Interface changes in an antibody Fv designed against the ATP synthase epsilon chain

Target, the epsilon chain of Mycobacterium tuberculosis ATP synthase: AELNVEIVAVDRNIWSGTAKFLFTRTTVGEIGILPRHIPLVAQLVDDAMVRVEREGEKDLRIAVDGGFLSVTEEGVSILAESAEFESEIDEAAAKQDSESDDPRIAARGRARLRAVGAID

Starting Fv: VH: EVQLVQSGAEVKKPGSSVKVSCKASGGTFIFDIYSWVRQAPGQGLEWMGGIFPVFDKLNYAQKFQGRVTITADESTSTAYMELSSLRSEDTAVYYCARKNLLPPPSLIGQFSWGQGTLVTVSS VL: NFMLTQPHSVSESPGKTVTISCTRSSGSTGPLINYWYQQRPGSAPTTVIYRNDKRPSGVPDRFSGSIDSSSNSASLTISGLKTEDEADYYCQSHGGKEIDLVFGGGTKLTVL

Co-folded model of the target and the binder:
């Protein structure tokens, strides 16, 4: 069985596909989603990284700012204010952002660093 | 299935205000964008503004800035549009429309329309 | 914001295929995320295409949407035209701010 995944922003289609597993951090803890997971809605932490594990492909790692996750019988929907794939991230810029005095910019920087594997 | 039900038709005098409601059912209200679009007789669709409650986003078309107020009441799952200082050219059908951004994956981003509310402005 | 330009009217015979264009004004860049609405006389609009090429439940698969990045445009294609397809069709995209909407002027489809 596979998990249907749809990730969007208000004005962008970010990613659509299938996965065997999706992992992220919510405000109430870490969560892993397998196919046929029970329904839930959760808010992602402000510095969240979403990991999508796919059959026969490299894991997809996505920095998500301002995100919400909804799990239904069909799969997982993620709404984000912004998102960046690991491959799109300028690590030096992310590191600079993570050191910002603005908490939102700092959280965005940390999410990007998590996506590239520079921090946990 | 999301349904949008708008308040009934209104007849208004110039200079007055009208407030149109749009009640949503069958979804998660705060994760939806509610847009207000009007259509004068024989004319096309004209965007007035929209609200996205979960992120506290609100914007109005420049033409209506200062006369339109859009609000959302999560407790009743109802969006509102109020237009003040009415003129005869404000006679139109006013639609609410909803984009659902956190439904099941196959439905994400779907856009639904209310039935419309005729507002007639005449002396 | 930008403008979306549609032909004022198009016509075609029952059983045939029609394509309605929606062109974003020059100077606008970025992905075009596009929607199509059908409006019959006296009725509210209904969505026939969302997010470029997806159909809501209940919309026949003879309705299809597409994006052409090279011409900065979207298209609605209706195959197997039926007389009940006679309606006004509006395209819509997002404006400069993400919740802003931009509508095309509409296209009257006549099925002869």
């Amino acid at each position: 069985a596979e998990l249907n995944v749809e990730i969007v922003a208000v004005d962008r289609n970010i990613w659509s596909g299938t996965a065997k597993f999706l992992f992220t951090r919510t405000t109430v803890g870490e969560i892993g989603i397998l196919p046929r997971h029970i329904p839930l809605v959760a808010q992602l932490v402000d510095d969240a990284m979403v990991r999508v594990e796919r059959e026969g492909e490299k894991d997809l790692r996505i920095a998500v700012d301002g995100g919400f996750l909804s799990v239904t019988e069909e799969g997982v929907s993620i709404l984000a204010e912004s998102a960046e794939f690991e491959s799109e991230i300028d690590e030096a810029a992310a590191k600079q952002d993570s050191e910002s005095d603005d908490p939102r910019i700092a959280a965005r920087g940390r999410a990007r660093l998590r996506a590239v594997g520079a921090i946990d | 299935e999301v349904q949008l039900v708008q308040s009934g038709a209104e007849v208004k005098k110039p200079g007055s205000s009208v407030k149109v409601s749009c009640k949503a059912s069958g979804g998660t209200f705060i994760f939806d964008i509610y847009s207000w679009v009007r259509q004068a007789p024989g004319q096309g669709l004209e965007w007035m503004g929209g609200i996205f409650p979960v992120f506290d986003k609100l914007n109005y078309a420049q033409k209506f800035q200062g006369r339109v107020t859009i609000t959302a009441d999560e407790s009743t799952s109802t969006a509102y549009m109020e237009l003040s200082s009415l003129r005869s050219e404000d006679t139109a059908v006013y639609y609410c429309a909803r984009k659902n951004l956190l439904p099941p994956p196959s439905l994400i981003g779907q856009f639904s329309w209310g039935q419309g509310t005729l507002v007639t402005v005449s002396s | 914001n930008f403008m979306l330009t549609q032909p004022h009217s198009v016509s075609e015979s029952p059983g045939k295929t029609v394509t309605i264009s929606c062109t974003r004004s020059s100077g606008s860049t970025g992905p075009l995320i596009n929607y199509w609405y059908q409006q019959r006389p006296g009725s509210a609009p209904t969505t026939v295409i969302y997010r470029n090429d997806k159909r809501p439940s209940g919309v026949p698969d003879r309705f299809s949407g597409s994006i052409d990045s090279s011409s900065n445009s979207a298209s609605l294609t209706i195959s197997g035209l039926k007389t009940e397809d006679e309606a006004d069709y509006y395209c819509q995209s997002h404006g400069g701010k993400e919740i802003d909407l931009v509508f095309g002027g509409g296209t009257k489809l006549t099925v002869l």

The site is mostly beta strand, with hydrophobic V8, F68 and L79 among polar E6, S70, S77 and E81, while loops contribute V10 and E74. The heavy chain supplies most of the binder's surface. Prefixes H: and L: mark heavy and light chain residues, numbered sequentially along each chain, and target residues have no prefix. All structures and effects described here are computed predictions of the interface, not measurements. Each mutant is compared with its parent, the best design so far.

The H:F31M and H:P105Y changes together seem to hurt predicted binding, though with some doubt. Methionine keeps the phenylalanine's contact with F68 but loses V41. The proline lies against N4, E6 and E74 through V76, whereas tyrosine finds no lasting partner, and the Fv settles in a different position. Either change could be responsible, and neither is kept.

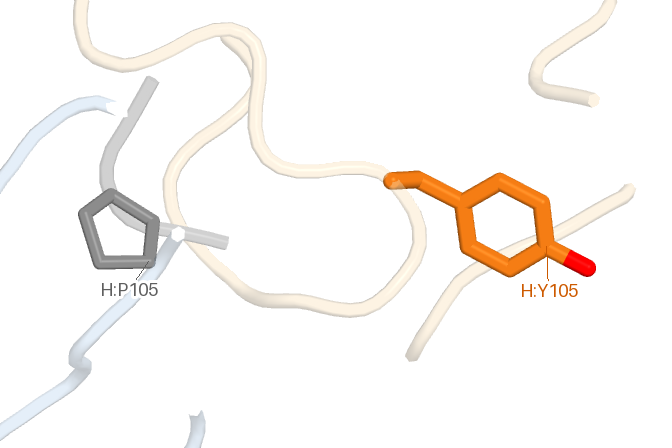
H:P105Y with the parent overlaid on the new pose and no target residue near enough to draw; close-ups show old side chains in gray, new ones in orange and target residues in blue. These views use one predicted model apiece and draw its polar contacts as dashes; the text goes by what most predictions agree on, which may be fewer bonds.

H:P105F with H:I108G is a predicted impairment. Phenylalanine still meets N4, E74 and G75 and adds a backbone hydrogen bond to E6, but glycine gives up the isoleucine's contacts with E6 and V8. Removing that side chain may leave CDR-H3 poorly supported, although the two effects cannot be separated.

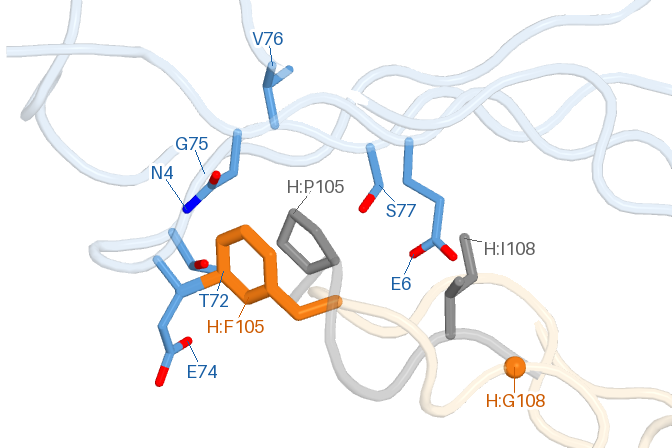
H:P105F and H:I108G with target N4, E6, T72 and E74 through S77.

Introduced into the parent, H:K57N and H:P104Y produce no net change in predicted binding. Asparagine trades the lysine's salt bridge to E81 for contact with V10, and tyrosine only grazes T72 and E74, where the proline rests. A new backbone hydrogen bond from H:L101 to S77 may offset the losses.

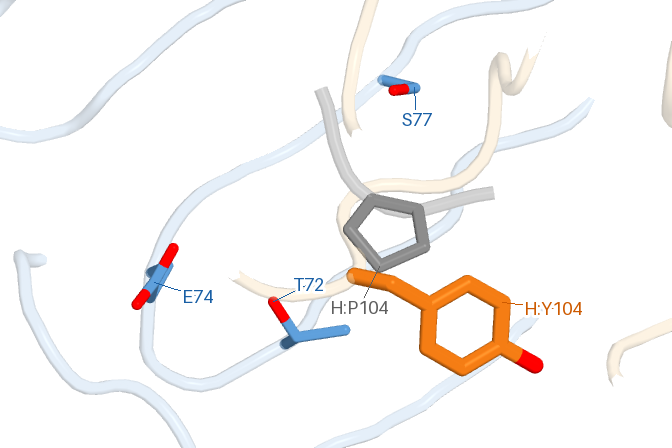
H:P104Y with target T72, E74 and S77.

The L:K97S change seems to help predicted binding. This CDR-L3 lysine has no consistent partner, while serine sits against V10. A short side chain plausibly fits better beside this target loop, and the gain comes despite the loss of the hydrogen bond from L:R51 to N13. This mutant becomes the parent.

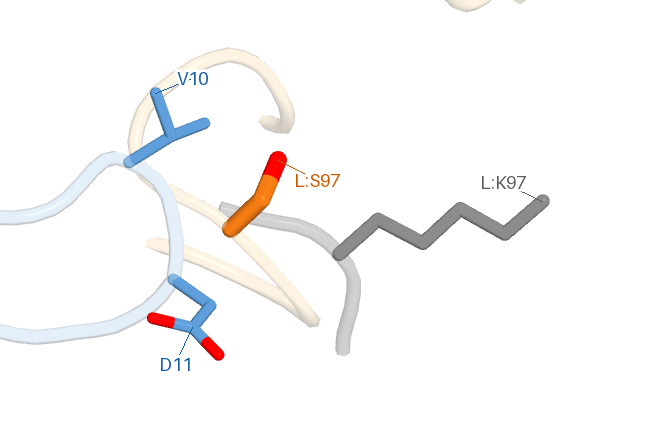
L:K97S with target V10 and D11, the parent overlaid on the new pose.

H:P105H is a computed impairment. Histidine retains E6 and E74, forms hydrogen bonds with both and exchanges G75 for N4, so its own contacts do not explain the result. Contacts lost in CDR-H2, including H:F52 with L79 and H:F55 with G66, may contribute.

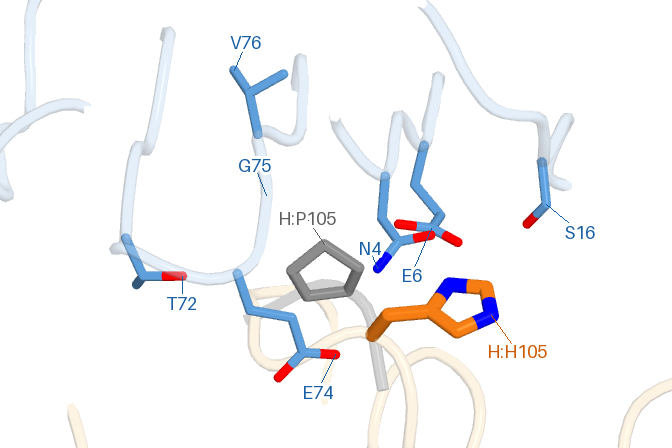
H:P105H with target N4, E6, S16, T72 and E74 through V76.

Introduced together, H:L102K and H:I108Q produce a large loss in predicted binding. The leucine spans F68, S70 and S77 through L79, but lysine only brushes E6 and S77, and the Fv moves on the target. Glutamine hydrogen bonds to E6 yet loses the isoleucine's contact with V8. Both changes put polar groups in place of hydrocarbon that covers the strands, a likely cost that cannot be assigned to either alone.

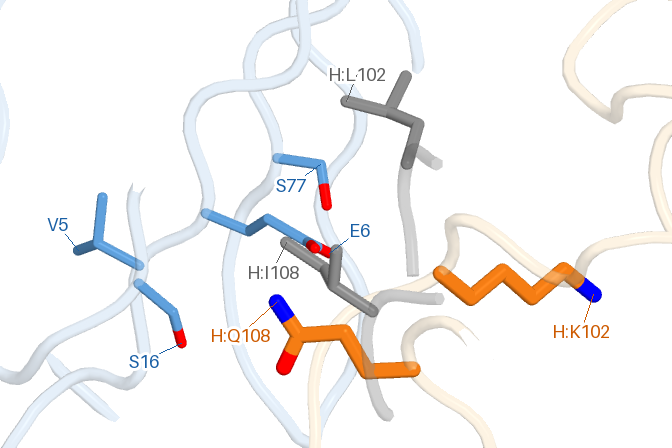
H:L102K and H:I108Q with target V5, E6, S16 and S77, the parent overlaid on the new pose.

The H:P104L and H:P105F changes seem to do nothing to modelled binding. Leucine moves from the proline's place at T72 and E74 to V41, and phenylalanine makes no lasting contact in place of those with E6, E74 and G75. The backbone hydrogen bond of H:P103 switches from S77 to S70, suggesting that the loop finds another, comparable fit without these prolines.

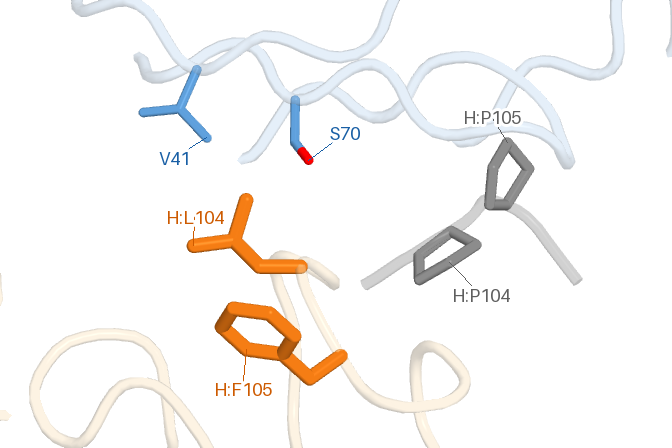
H:P104L and H:P105F with target V41 and S70, the parent overlaid on the new pose.

H:P103N is a predicted wash. The proline's backbone hydrogen bond to S77 gives way to a hydrogen bond with S70 and contact with T72, polar partners that suit asparagine. The backbone of H:L102 now bonds to S77, which may make the exchange even.

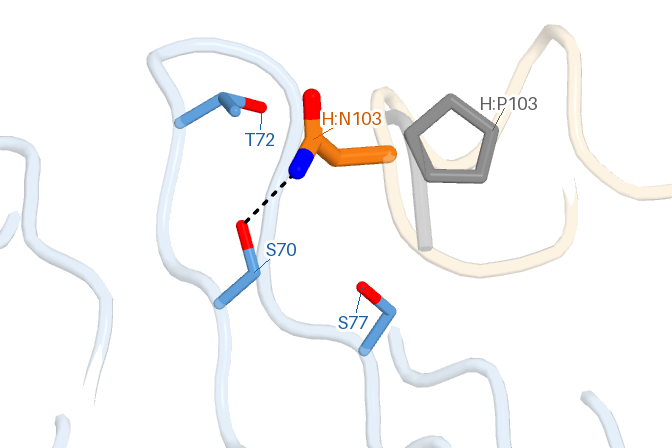
H:P103N with target S70, T72 and S77.

Placed in the parent, H:S106H produces no net change in computed binding. Serine hydrogen bonds to E74 through both backbone and side chain, whereas histidine does not stay in contact with the target. New contacts, including H:L102 with L69 and H:P105 with P39, may compensate.

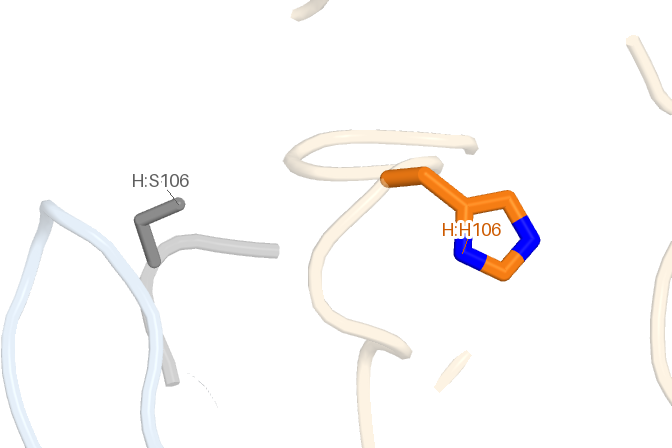
H:S106H with the parent overlaid on the new pose and no target residue near enough to draw.

The H:L101Y and H:P103H changes seem to leave predicted binding where it is. Tyrosine keeps the leucine's contact with L79 and extends to V8, which H:I108 releases. Histidine meets T72, and the backbone bond to S77 again passes to H:L102. The contacts appear largely to be redistributed.

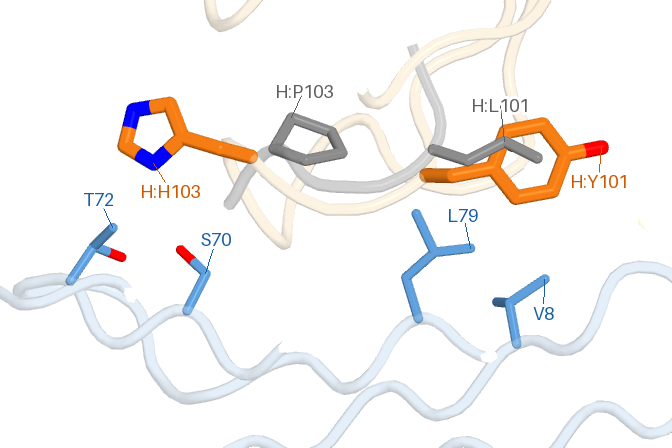
H:L101Y and H:P103H with target V8, S70, T72 and L79.

H:P103G is a large predicted improvement. Glycine makes the same backbone hydrogen bond to S77 as proline, and H:I108 loses V8, so the contacts do not account for the gain. Glycine permits backbone angles that are difficult for proline, asparagine or histidine, and may let the loop lie along the strand with less strain. The change joins L:K97S in the parent.

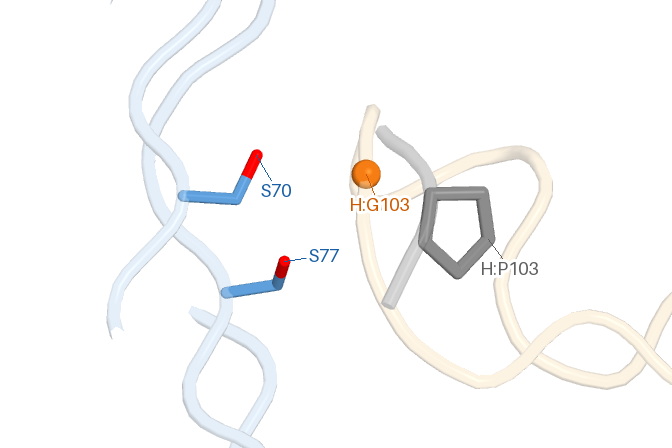
H:P103G with target S70 and S77.

Introduced into this parent, H:I108P produces a large loss in predicted binding. Proline touches E6 and S77 just as isoleucine does, but H:G103 loses its bond to S77 and H:P104 leaves T72 and E74. The ring's constraint on the backbone probably distorts CDR-H3, and new contacts from H:L107 to E6 and E74 do not make up the difference.

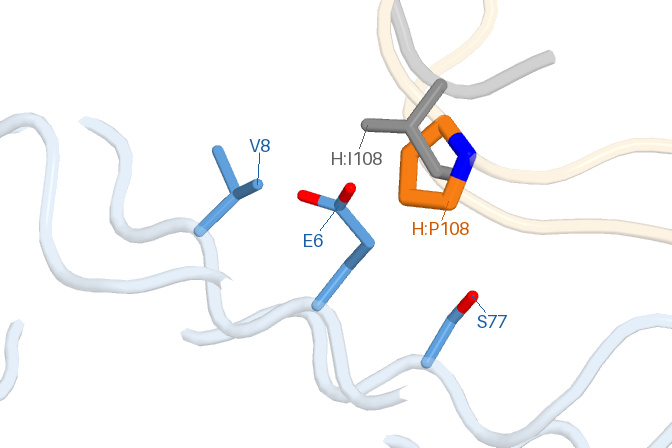
H:I108P with target E6, V8 and S77.

The H:T28I and L:E98H changes seem to help predicted binding slightly. In CDR-H1, isoleucine just reaches V41, where threonine has no regular contact. Histidine preserves the glutamate's contacts with V8 and V10, including a hydrogen bond between its backbone and that of V10, and adds contact with R12 and a hydrogen bond to N13. The light chain change alters more contacts, but neither is tested alone. Both are carried forward.

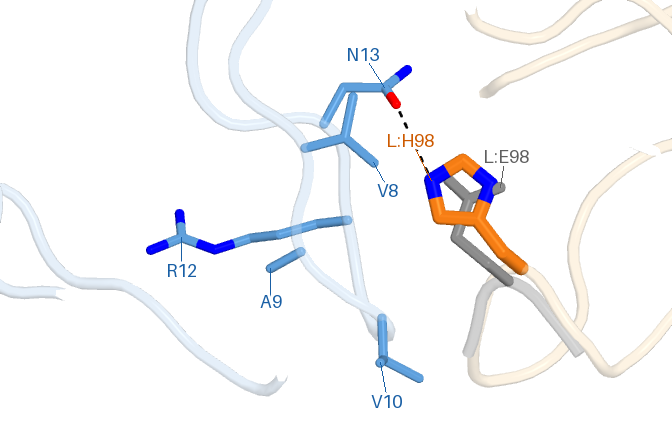
L:E98H with target V8, A9, V10, R12 and N13.

H:L102H is a computed wash. Histidine only skims S70 and S77, abandoning the leucine's wider hold on F68, I78 and L79. Gains elsewhere, including H:I108 against I14 and a hydrogen bond from L:H98 to the A9 backbone, may balance this. Despite its broad contacts, the leucine appears replaceable in this parent.

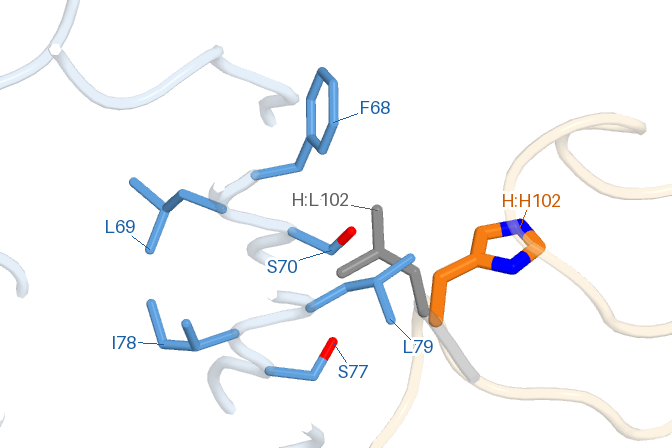
H:L102H with target F68 through S70 and S77 through L79.

Added to the parent, H:F52L and L:S97E produce no net change in predicted binding. The smaller leucine loses the phenylalanine's contact with L79 and scarcely reaches V10, while glutamate keeps the serine's contact with V10 and adds D11. The salt bridge from H:K57 to E81 also disappears, perhaps offset by a hydrogen bond from L:H98 to the A9 backbone. The parent is retained.

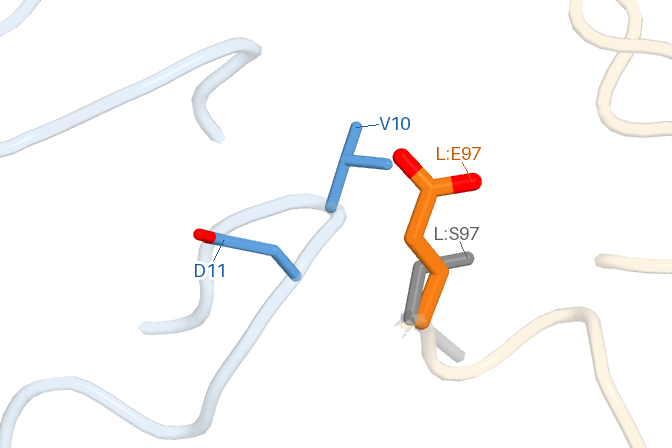
L:S97E with target V10 and D11.

The best design overall carries H:T28I, H:P103G, L:K97S and L:E98H. It is predicted to bind far better than the starting Fv, and its interface is modelled with confidence.

Final Fv: VH: EVQLVQSGAEVKKPGSSVKVSCKASGGIFIFDIYSWVRQAPGQGLEWMGGIFPVFDKLNYAQKFQGRVTITADESTSTAYMELSSLRSEDTAVYYCARKNLLGPPSLIGQFSWGQGTLVTVSS VL: NFMLTQPHSVSESPGKTVTISCTRSSGSTGPLINYWYQQRPGSAPTTVIYRNDKRPSGVPDRFSGSIDSSSNSASLTISGLKTEDEADYYCQSHGGSHIDLVFGGGTKLTVL

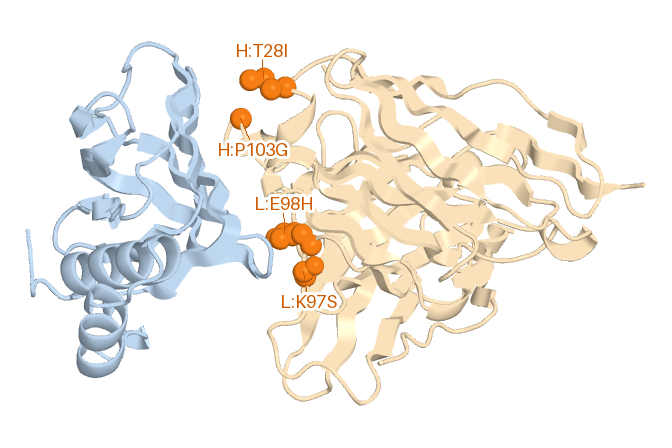
The final complex, with the target in pale blue, the binder in pale orange and side chains that differ from the start as orange spheres.

The predictions favor a binder that covers V10, F68 and L79 with aromatic and aliphatic side chains, here H:F31, H:F52, H:V54, H:F55, H:L101 and H:L102, although H:102 tolerates histidine. The clearest preference is for glycine at H:103, with its backbone bonded to S77. Near V10, serine is favored over lysine at L:97, and histidine at L:98 gives a small advantage when paired with isoleucine at H:28. Polar contacts from L:R51 to E6, H:K57 to E81 and H:S106 to E74 complete the interface, though the last two can be lost without net cost when other contacts form.

The predictions also favor keeping isoleucine at H:108 and proline at H:105. Proline at H:108 and histidine at H:105 are each unfavorable alone, and the pairs containing glycine or glutamine at H:108, the latter with lysine at H:102, also fare poorly. Bulky aromatic rings at H:105 bring no predicted gain, and break even only alongside H:P104L.